The surface this antibody Fv covers on the bacterial phosphocarrier protein HPr consists of the N-terminal strand and the C-terminal helix beside it, a mix of charged and hydrophobic side chains. All structures and binding effects described here come from a predictive model, not from measurements at the bench.

Target sequence: MLERKITIQNKLGIHARPASLLAKEAIKFKSQCFVIKKGNKFNCKSIMSILSMGGKQGEEVSLEILGEDEREAFESLIALFESNFGE

Starting design: VH: EVQLVESGAEVKKPGSSVKVSCKASGDISSFKAVSWVRQAPGQGLEWMGGIIPIVGTANYAQKFQGRVTITADESTSTAYMELSSLRSEDTAVYYCARVGLLTTKGNKIRYALDVWGQGTTVTVSS VL: QSALTQPASVSGSLGQSVTISCTGSSSDFGDDNSISWYQQHPGKAPNLMIYDTNRASGVSNRFSGSKSGNTASLTISGLQAEDEADYYCSSTKNLTNAVFGGGTKLTVL

Backbone model:
């Protein structure tokens, strides 16, 4: 399992576009991919799960990846978060 | 293992621009973030900026904002740094370095510049 | 200039220990920031030695890192001639945000 804390910097938070990009990237991997917010797990492979998280600018979340390809998954997903999904 | 190979040395006139390339080879699956660091003769290391190639998002040190442009081509695992309006004080060695994702015993990921290019000497002379 | 403060030079005798300090702001030393140390011999690219308290692959156990408050330290024990080099600390906040210290020249007497 790999994990890292991230601060959301998108002005509109994790809205439909970031959620779509995150889910599209996450489904490429066999690993379980979660964002943890205030102790609750949100599935990175589900746009609806990500949107229900309601991540706002300035909020801290954790990326948590577990599986046989966890290294590759983590590297790809953390790059999306830290690039603010291109916004 | 990853290797970073930079483009060759350049001699430039003041007021011109230089574009240095940095190509990753070997295990290219780990080419997720690249920093550019320069070192003037007899001086220390100076972080210039970095890029995340998958989206093309770049960030720059305030000192270089407006003069530096960092780009990348994920399909060729190559990053580029272009510095414009060159002055004599821009004479330096320009390094690219991969931002490595390094594990600790507690499953936490740390970042460090774990693979460095050989450096590109840029000389600015009139 | 750099945001991290290092002594300009330190020296030690063969077989002794030296410690190089690195001090920054609370933002440079946040919980998720990595404080790393690089060794550079003349004419060569820097090499990663330490990230926080961990040694990079292949680095001798004579090198150790520590961190307390807004200060990090690199300690080199059993000094050898080849340890004579420049040493830089760096704080890496995220994949596209880093800063270096001014560097420390280590002289082995």
């Amino acid at each position: 399992m790999l994990e890292r804390k991230i601060t959301i910097q998108n002005k509109l938070g994790i809205h439909a576009r970031p959620a779509s990009l995150l889910a599209k990237e996450a489904i490429k991997f066999k690993s379980q991919c979660f964002v943890i917010k205030k102790g609750n797990k949100f599935n990175c492979k589900s746009i609806m799960s990500i949107l229900s998280m309601g991540g706002k600018q300035g909020e801290e979340v954790s990326l948590e990846i577990l599986g046989e390809d966890e290294r590759e998954a983590f590297e790809s997903l953390i790059a999306l978060f830290e690039s603010n999904f291109g916004e | 293992e990853v290797q970073l190979v930079e483009s060759g040395a350049e001699v430039k006139k003041p007021g011109s621009s230089v574009k240095v390339s940095c190509k990753a080879s070997g295990d290219i699956s780990s080419f997720k973030a690249v920093s550019w660091v320069r070192q003037a003769p007899g001086q220390g290391l100076e972080w210039m900026g970095g890029i995340i190639p998958i989206v093309g998002t770049a960030n720059y040190a305030q000192k270089f904002q407006g003069r530096v442009t960092i780009t990348a081509d994920e399909s060729t695992s190559t990053a580029y740094m272009e510095l414009s309006s060159l002055r004599s004080e821009d004479t330096a060695v320009y390094y690219c370095a991969r931002v490595g994702l390094l594990t600790t015993k507690g499953n936490k990921i740390r970042y460090a510049l774990d693979v460095w290019g050989q450096g590109t000497t840029v000389t600015v002379s009139s | 200039q750099s945001a991290l403060t290092q002594p300009a030079s330190v020296s030690g005798s063969l077989g002794q220990s030296v410690t190089i300090s690195c001090t920054g702001s609370s933002s440079d030393f946040g919980d998720d920031n990595s404080i790393s140390w690089y060794q550079q011999h003349p004419g060569k690219a820097p090499n990663l030695m330490i990230y926080d308290t961990n040694r990079a692959s292949g680095v001798s156990n004579r090198f150790s890192g520590s961190k307390s408050g807004n200060t990090a330290s690199l300690t080199i024990s059993g000094l050898q001639a080849e340890d004579e080099a420049d040493y830089y600390c760096s704080s890496t906040k995220n994949l596209t945000n880093a800063v270096f210290g001014g560097g420390t020249k280590l002289t082995v007497l």

Numbering is sequential along each chain. Binder residues are marked VH or VL, and unmarked residues belong to HPr. Each step modifies the parent, the best design so far.

Step 1 swaps VH threonine 57 to leucine in CDR-H2. Against the target, the variant is predicted to perform on par with the parent. Threonine lies against Ser83 and hydrogen bonds to its backbone, while leucine keeps only the packing. That bond appears dispensable here, but nothing is gained and threonine stays.

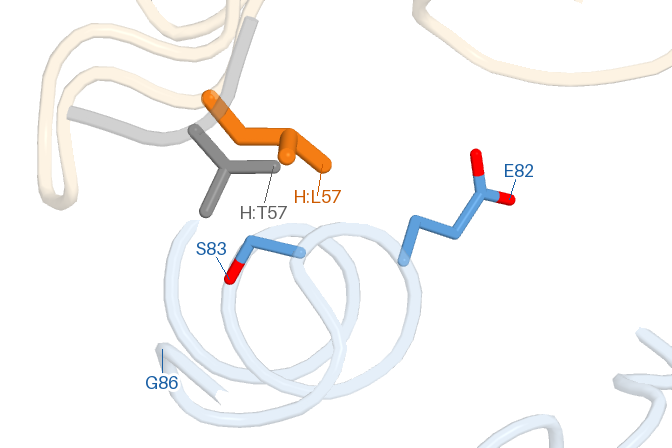
VH threonine 57 to leucine, with the old side chain in gray, the new one in orange, and the target's Glu82, Ser83 and Gly86 in blue. Only one of the repeated predictions is pictured each time, with dashes for its possible hydrogen bonds; the text goes by what most predictions agree on, which may be fewer bonds.

Step 2 swaps VL leucine 95 to aspartate in CDR-L3. The predicted effect on affinity is severely detrimental. Leucine rests on Glu82 and hydrogen bonds to it through its own backbone. With aspartate, the Fv cannot be placed reliably on HPr, plausibly because hydrophobic packing gives way to an acid beside an acid. The swap is dropped.

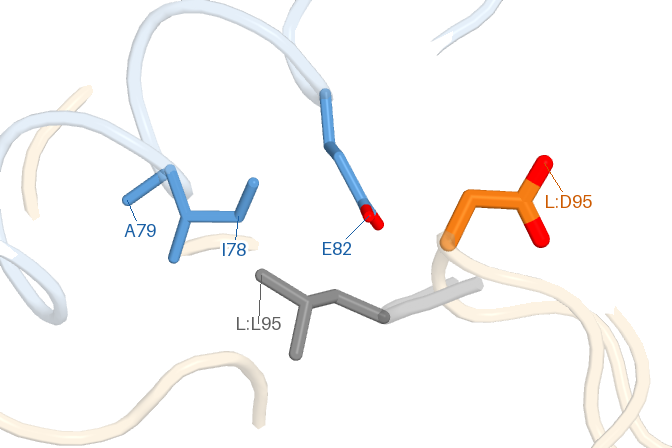
VL leucine 95 to aspartate, overlaid on the parent's pose near Ile78, Ala79 and Glu82.

Step 3 swaps VH isoleucine 109 to valine in CDR-H3. Judged against the parent, the variant's modelled hold on the target is firmer. Both residues sit against Leu2 and Phe74, pair backbone to backbone with Glu3, and make a main-chain hydrogen bond to Arg4. These unchanged contacts do not explain the gain. Valine is carried forward.

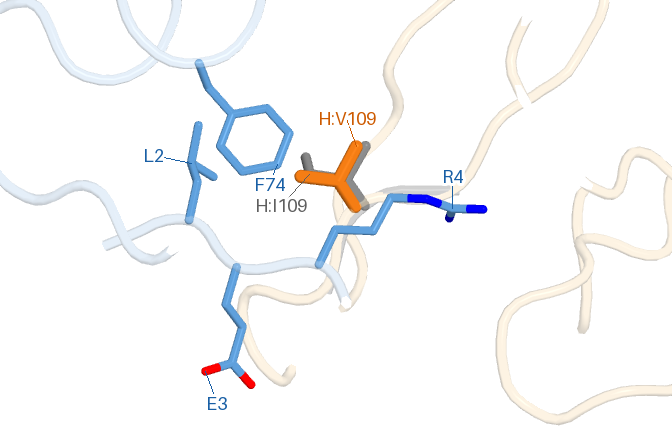
VH isoleucine 109 to valine, with Leu2, Glu3, Arg4 and Phe74.

Step 4 combines VH serine 30 to arginine in CDR-H1 with VL threonine 96 to isoleucine in CDR-L3. The pair is predicted to render the Fv more potent at binding HPr. Where serine only grazes Glu75, arginine forms a salt bridge with it and lies along both Glu75 and Arg71, despite the latter's positive charge. The isoleucine just reaches Glu82, whereas threonine has no lasting contact. Elsewhere, VL Leu95 picks up Ala79 and VH Val55 leaves Ser83. The salt bridge is an attractive explanation, but neither swap is tested alone. Both enter the parent.

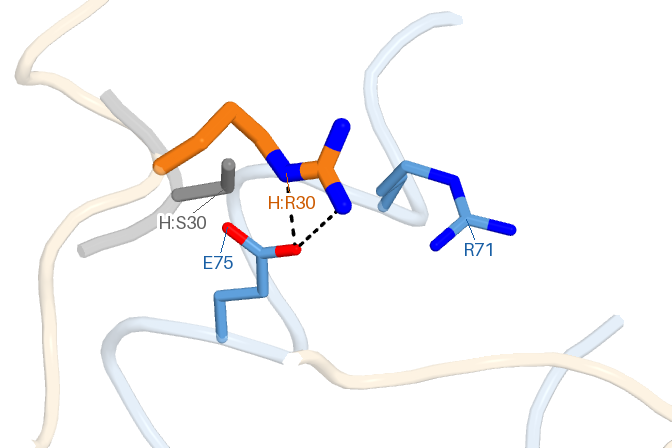
VH serine 30 to arginine, with Arg71 and Glu75.

Step 5 swaps VH valine 55 to threonine in CDR-H2. Once it is made, the computed interaction with the target is strengthened. Valine leans on Phe85 and Gly86. Threonine keeps Gly86 and trades Phe85 for Ser83, where it both packs and hydrogen bonds. A hydroxyl on a side chain of nearly the same shape probably suits this polar end of the helix. The swap is kept.

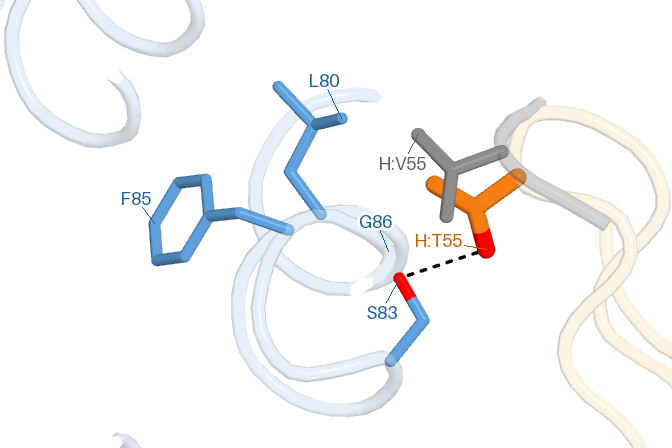
VH valine 55 to threonine, with Leu80, Ser83, Phe85 and Gly86.

Step 6 pairs VH arginine 30 to tyrosine with VH tyrosine 111 to tryptophan, the latter in CDR-H3. Together they make predicted binding weaker. VH Tyr30 still packs along the helix and hydrogen bonds to Glu72, but cannot form the Glu75 salt bridge. VH Tyr111 touches and hydrogen bonds to both Arg4 and Glu82, whereas tryptophan lies against Arg4 and Ile78 with neither bond. Either loss could be responsible, and the parent stands.

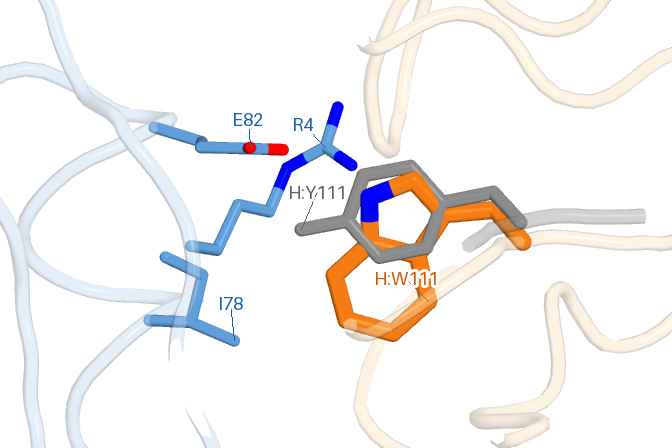
VH tyrosine 111 to tryptophan, with Arg4, Ile78 and Glu82.

Step 7 swaps VH lysine 32 to histidine in CDR-H1 and VH threonine 57 to histidine. Against the target, this variant is expected to perform far worse than the parent. VH His32 hydrogen bonds to Glu75, where the parent's lysine bonds to Ser76, and VH His57 touches Ser83 without bonding to its backbone. VH Arg30 also loses its packing and salt bridge with Glu75. Since step 1 gives up the Ser83 bond harmlessly, the disturbance around Glu75 may matter more, though histidine could fit poorly at either site. Neither is kept.

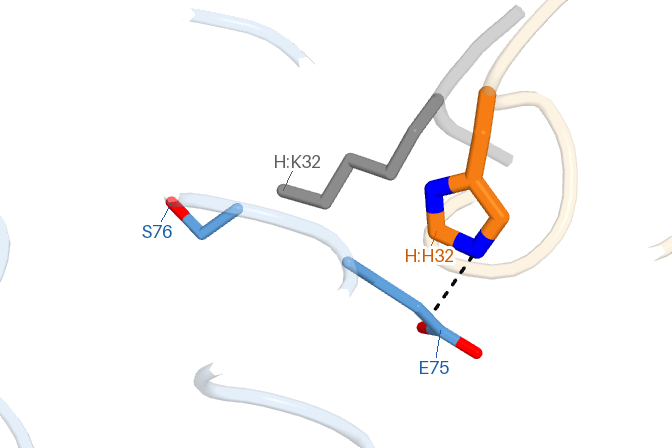
VH lysine 32 to histidine, with Glu75 and Ser76.

Step 8 swaps VH isoleucine 52 to arginine in CDR-H2. The computed effect on affinity is strongly detrimental. Isoleucine fits against Ala79, Glu82 and Ser83, while the variant yields no dependable complex. Even with a glutamate nearby, this spot seems to have little room for a long, charged side chain. Isoleucine stays.

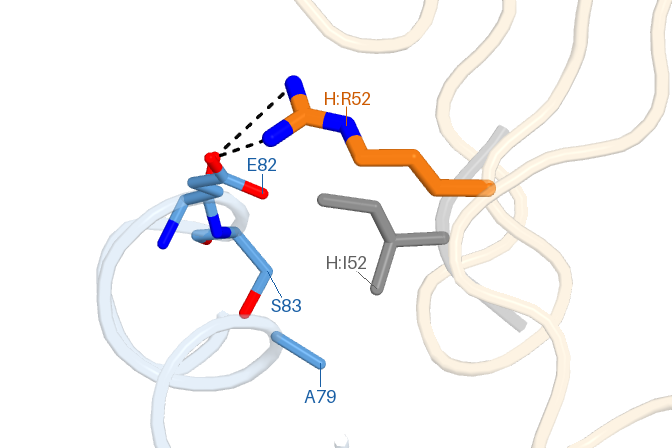
VH isoleucine 52 to arginine, with Ala79, Glu82 and Ser83.

Step 9 joins VH isoleucine 52 to arginine with VH tyrosine 111 to tryptophan. Compared with the parent's, the predicted hold on HPr is much looser. Both original residues contact Glu82, but the variant's placement is too uncertain to assign new contacts. The arginine alone does as much in step 8, so little is learned about tryptophan. Both are discarded.

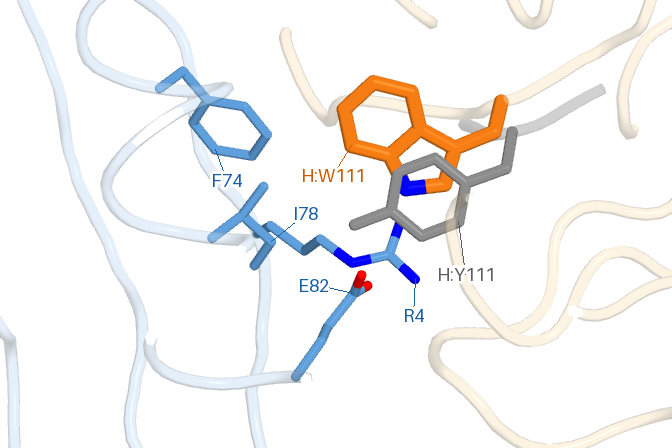
VH tyrosine 111 to tryptophan, with Arg4, Phe74, Ile78 and Glu82.

Step 10 swaps VH lysine 108 to serine in CDR-H3. In the model, this leaves the Fv neither more nor less potent at binding. Either side chain merely brushes Glu3, which suggests that the lysine's charge contributes little despite the neighbouring acid. The parent is unchanged.

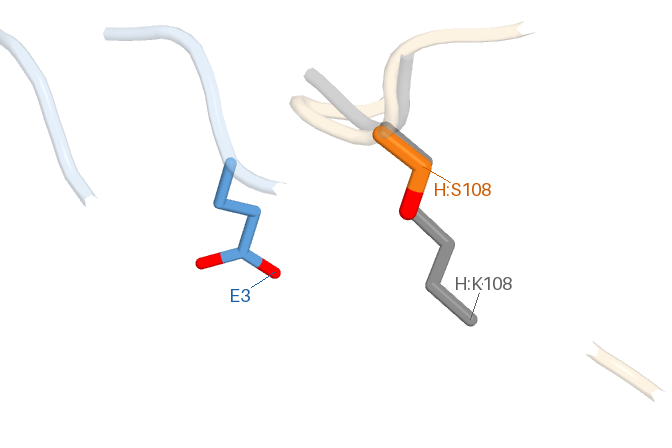
VH lysine 108 to serine, with Glu3.

Step 11 swaps VL leucine 95 to asparagine. With this change, the predicted interaction is badly undermined. In the current parent, leucine spans Ile78, Ala79 and Glu82, but with asparagine no convincing binding mode emerges. Asparagine is neutral, so lost hydrophobic packing accounts for this step and step 2 better than charge repulsion alone does. Leucine remains.

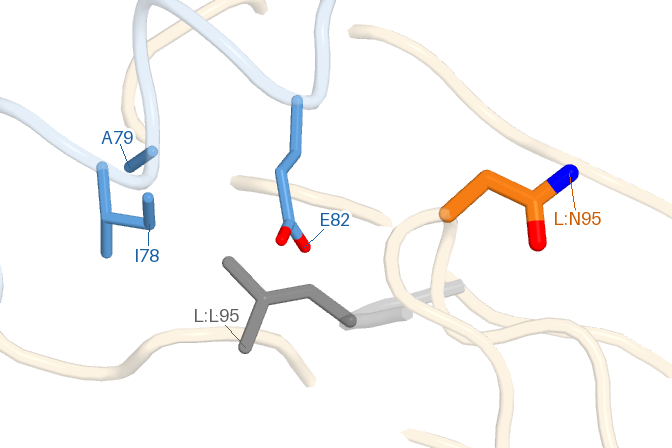
VL leucine 95 to asparagine, overlaid on the parent's pose near Ile78, Ala79 and Glu82.

Step 12 swaps VH serine 29 to aspartate in CDR-H1. It makes modelled binding essentially no different. Serine skims Glu72 and Glu75, aspartate skims only Glu75, and VH Lys32 loses its bond to Ser76. The position is probably too peripheral for the added negative charge to matter. Serine is retained.

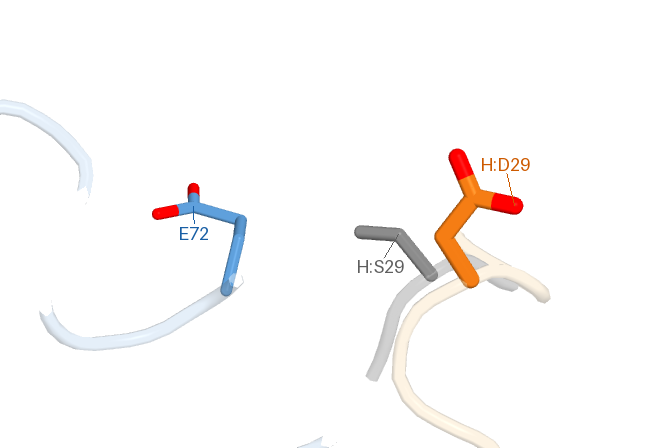
VH serine 29 to aspartate, with Glu72.

Step 13 combines VH asparagine 107 to leucine in CDR-H3 with VL leucine 95 to tyrosine. The variant is predicted to perform far worse against HPr than the parent. VH Asn107 normally rests on Met1 and pairs with the backbone of Glu3, while VL Leu95 covers the helix. The double variant has no trustworthy placement, so contacts cannot apportion the loss. Neither swap goes forward.

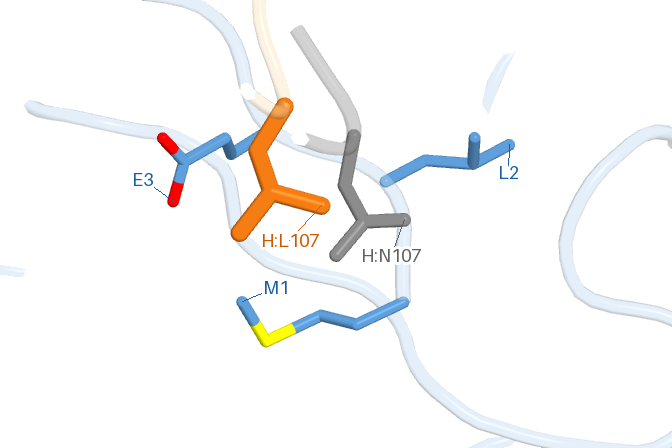
VH asparagine 107 to leucine, overlaid on the parent's pose near Met1, Leu2 and Glu3.

Step 14 swaps VH valine 109 to lysine. The expected effect on affinity is highly detrimental. Valine meets the hydrophobic pair Leu2 and Phe74, whereas the lysine variant settles into no credible complex. Burying a charge there is likely costly and may disturb the backbone pairing with the strand. Valine stays.

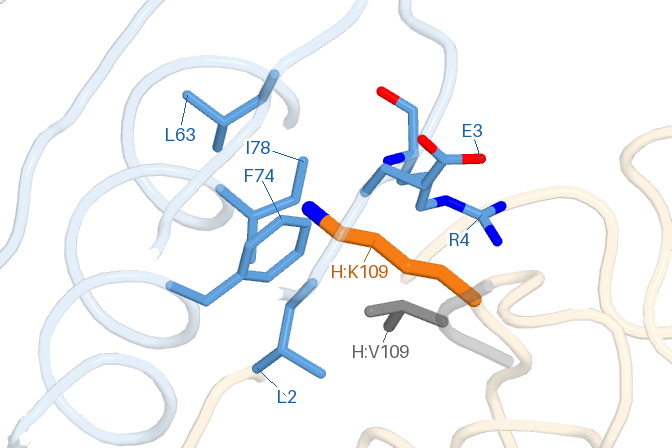
VH valine 109 to lysine, overlaid on the parent's pose near Leu2, Glu3, Arg4 and Phe74.

Step 15 swaps VH tyrosine 111 to serine. Judged against the parent, the computed grip is far looser. Serine hardly reaches Arg4 and loses Glu82 altogether. The backbones of VL Asp32 and VL Lys93 also lose their hydrogen bonds to Arg4, suggesting that the tyrosine holds this arginine in place for VL. New packing of VH Leu101 on Ile78 and the separation of VH Arg110 from the like-charged Arg4 do not compensate. Tyrosine is retained.

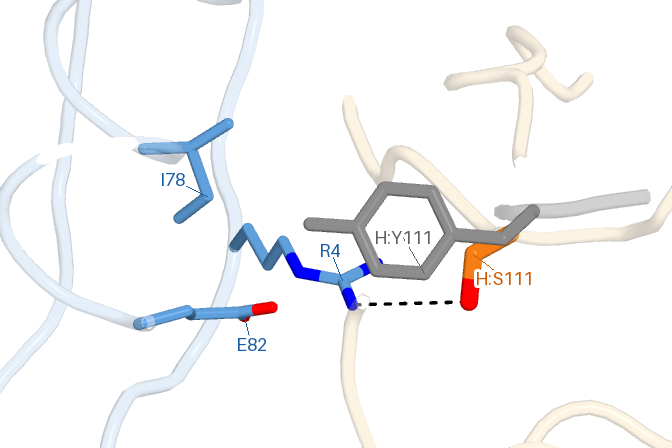
VH tyrosine 111 to serine, with Arg4, Ile78 and Glu82.

Step 16 swaps VH leucine 101 to isoleucine and VH valine 109 to aspartate, both in CDR-H3. They are predicted to render the Fv much less potent at binding. VH Ile101 keeps Glu75 but exchanges Phe74 for Ile78. VH Asp109 still touches Phe74 and gains a salt bridge to Arg71, yet gives up Leu2, Glu3 and Arg4. Although VH Ile54 picks up Glu25, VH Asn107 leaves Met1, VH Arg30 stops packing against Glu75, and VH Thr57 loses its Ser83 bond. Release of the strand is a plausible cause, though the swaps are not separated. Both are dropped.

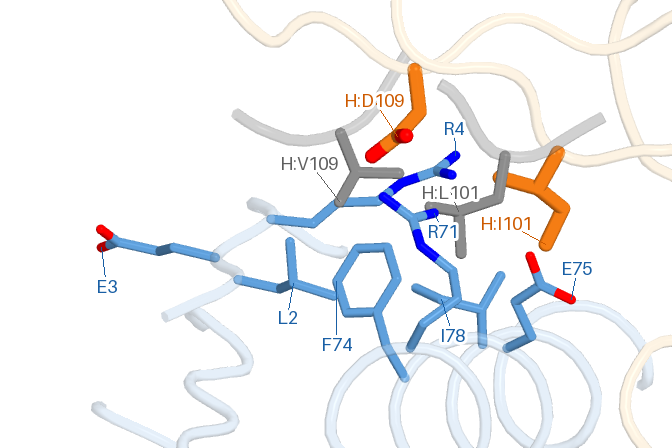
VH valine 109 to aspartate and VH leucine 101 to isoleucine, with Leu2, Arg71, Phe74, Glu75 and Ile78.

Step 17 swaps VL leucine 95 to tyrosine on its own. Once it is made, the modelled interaction is severely undermined. Leucine's fit over Ile78, Ala79 and Glu82 gives way to a complex that cannot be predicted with confidence, so this swap could by itself account for step 13. The ring may simply be too bulky. The parent stands.

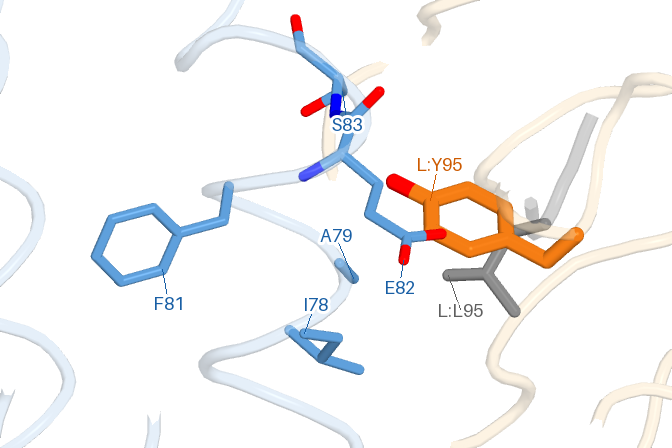
VL leucine 95 to tyrosine, overlaid on the parent's pose near Ile78, Ala79, Phe81 and Glu82.

The best design is the one from step 5, predicted to bind far better than the start, with a confidently modelled interface. It carries VH serine 30 to arginine, VH valine 55 to threonine, VH isoleucine 109 to valine and VL threonine 96 to isoleucine.

Final design: VH: EVQLVESGAEVKKPGSSVKVSCKASGDISRFKAVSWVRQAPGQGLEWMGGIIPITGTANYAQKFQGRVTITADESTSTAYMELSSLRSEDTAVYYCARVGLLTTKGNKVRYALDVWGQGTTVTVSS VL: QSALTQPASVSGSLGQSVTISCTGSSSDFGDDNSISWYQQHPGKAPNLMIYDTNRASGVSNRFSGSKSGNTASLTISGLQAEDEADYYCSSTKNLINAVFGGGTKLTVL

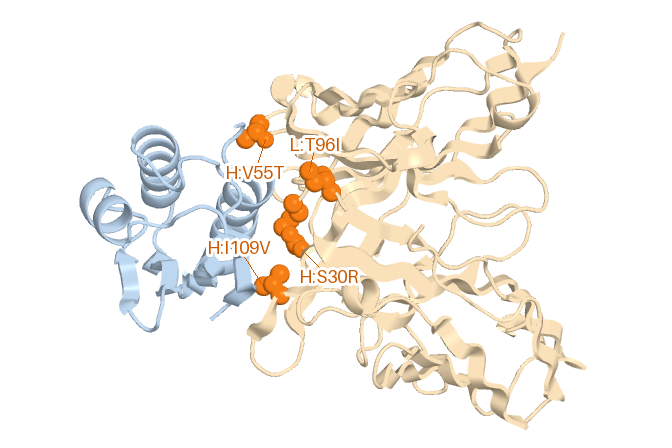
The final complex, with HPr in pale blue, the Fv in pale orange, and side chains that differ from the start as orange spheres.

The predictions favor a binder that pairs its CDR-H3 backbone with HPr's first strand and supplies well-sized aliphatic side chains: VH Val109 against Leu2 and Phe74, and VH Ile52 and VL Leu95 on the helix around Ala79. Among polar contacts, they favor VH Tyr111 bridging Arg4 and Glu82, and a small hydroxyl-bearing residue at VH 55 for Ser83. VH Arg30 and VH Lys32 near Glu75 also look useful, though only paired swaps support them. VH 29, 57 and 108 each tolerate a swap without gain. The changes to avoid, on these predictions, are charge at VH 52 or 109, a small residue at VH 111, and polar or bulky aromatic replacements at VL 95.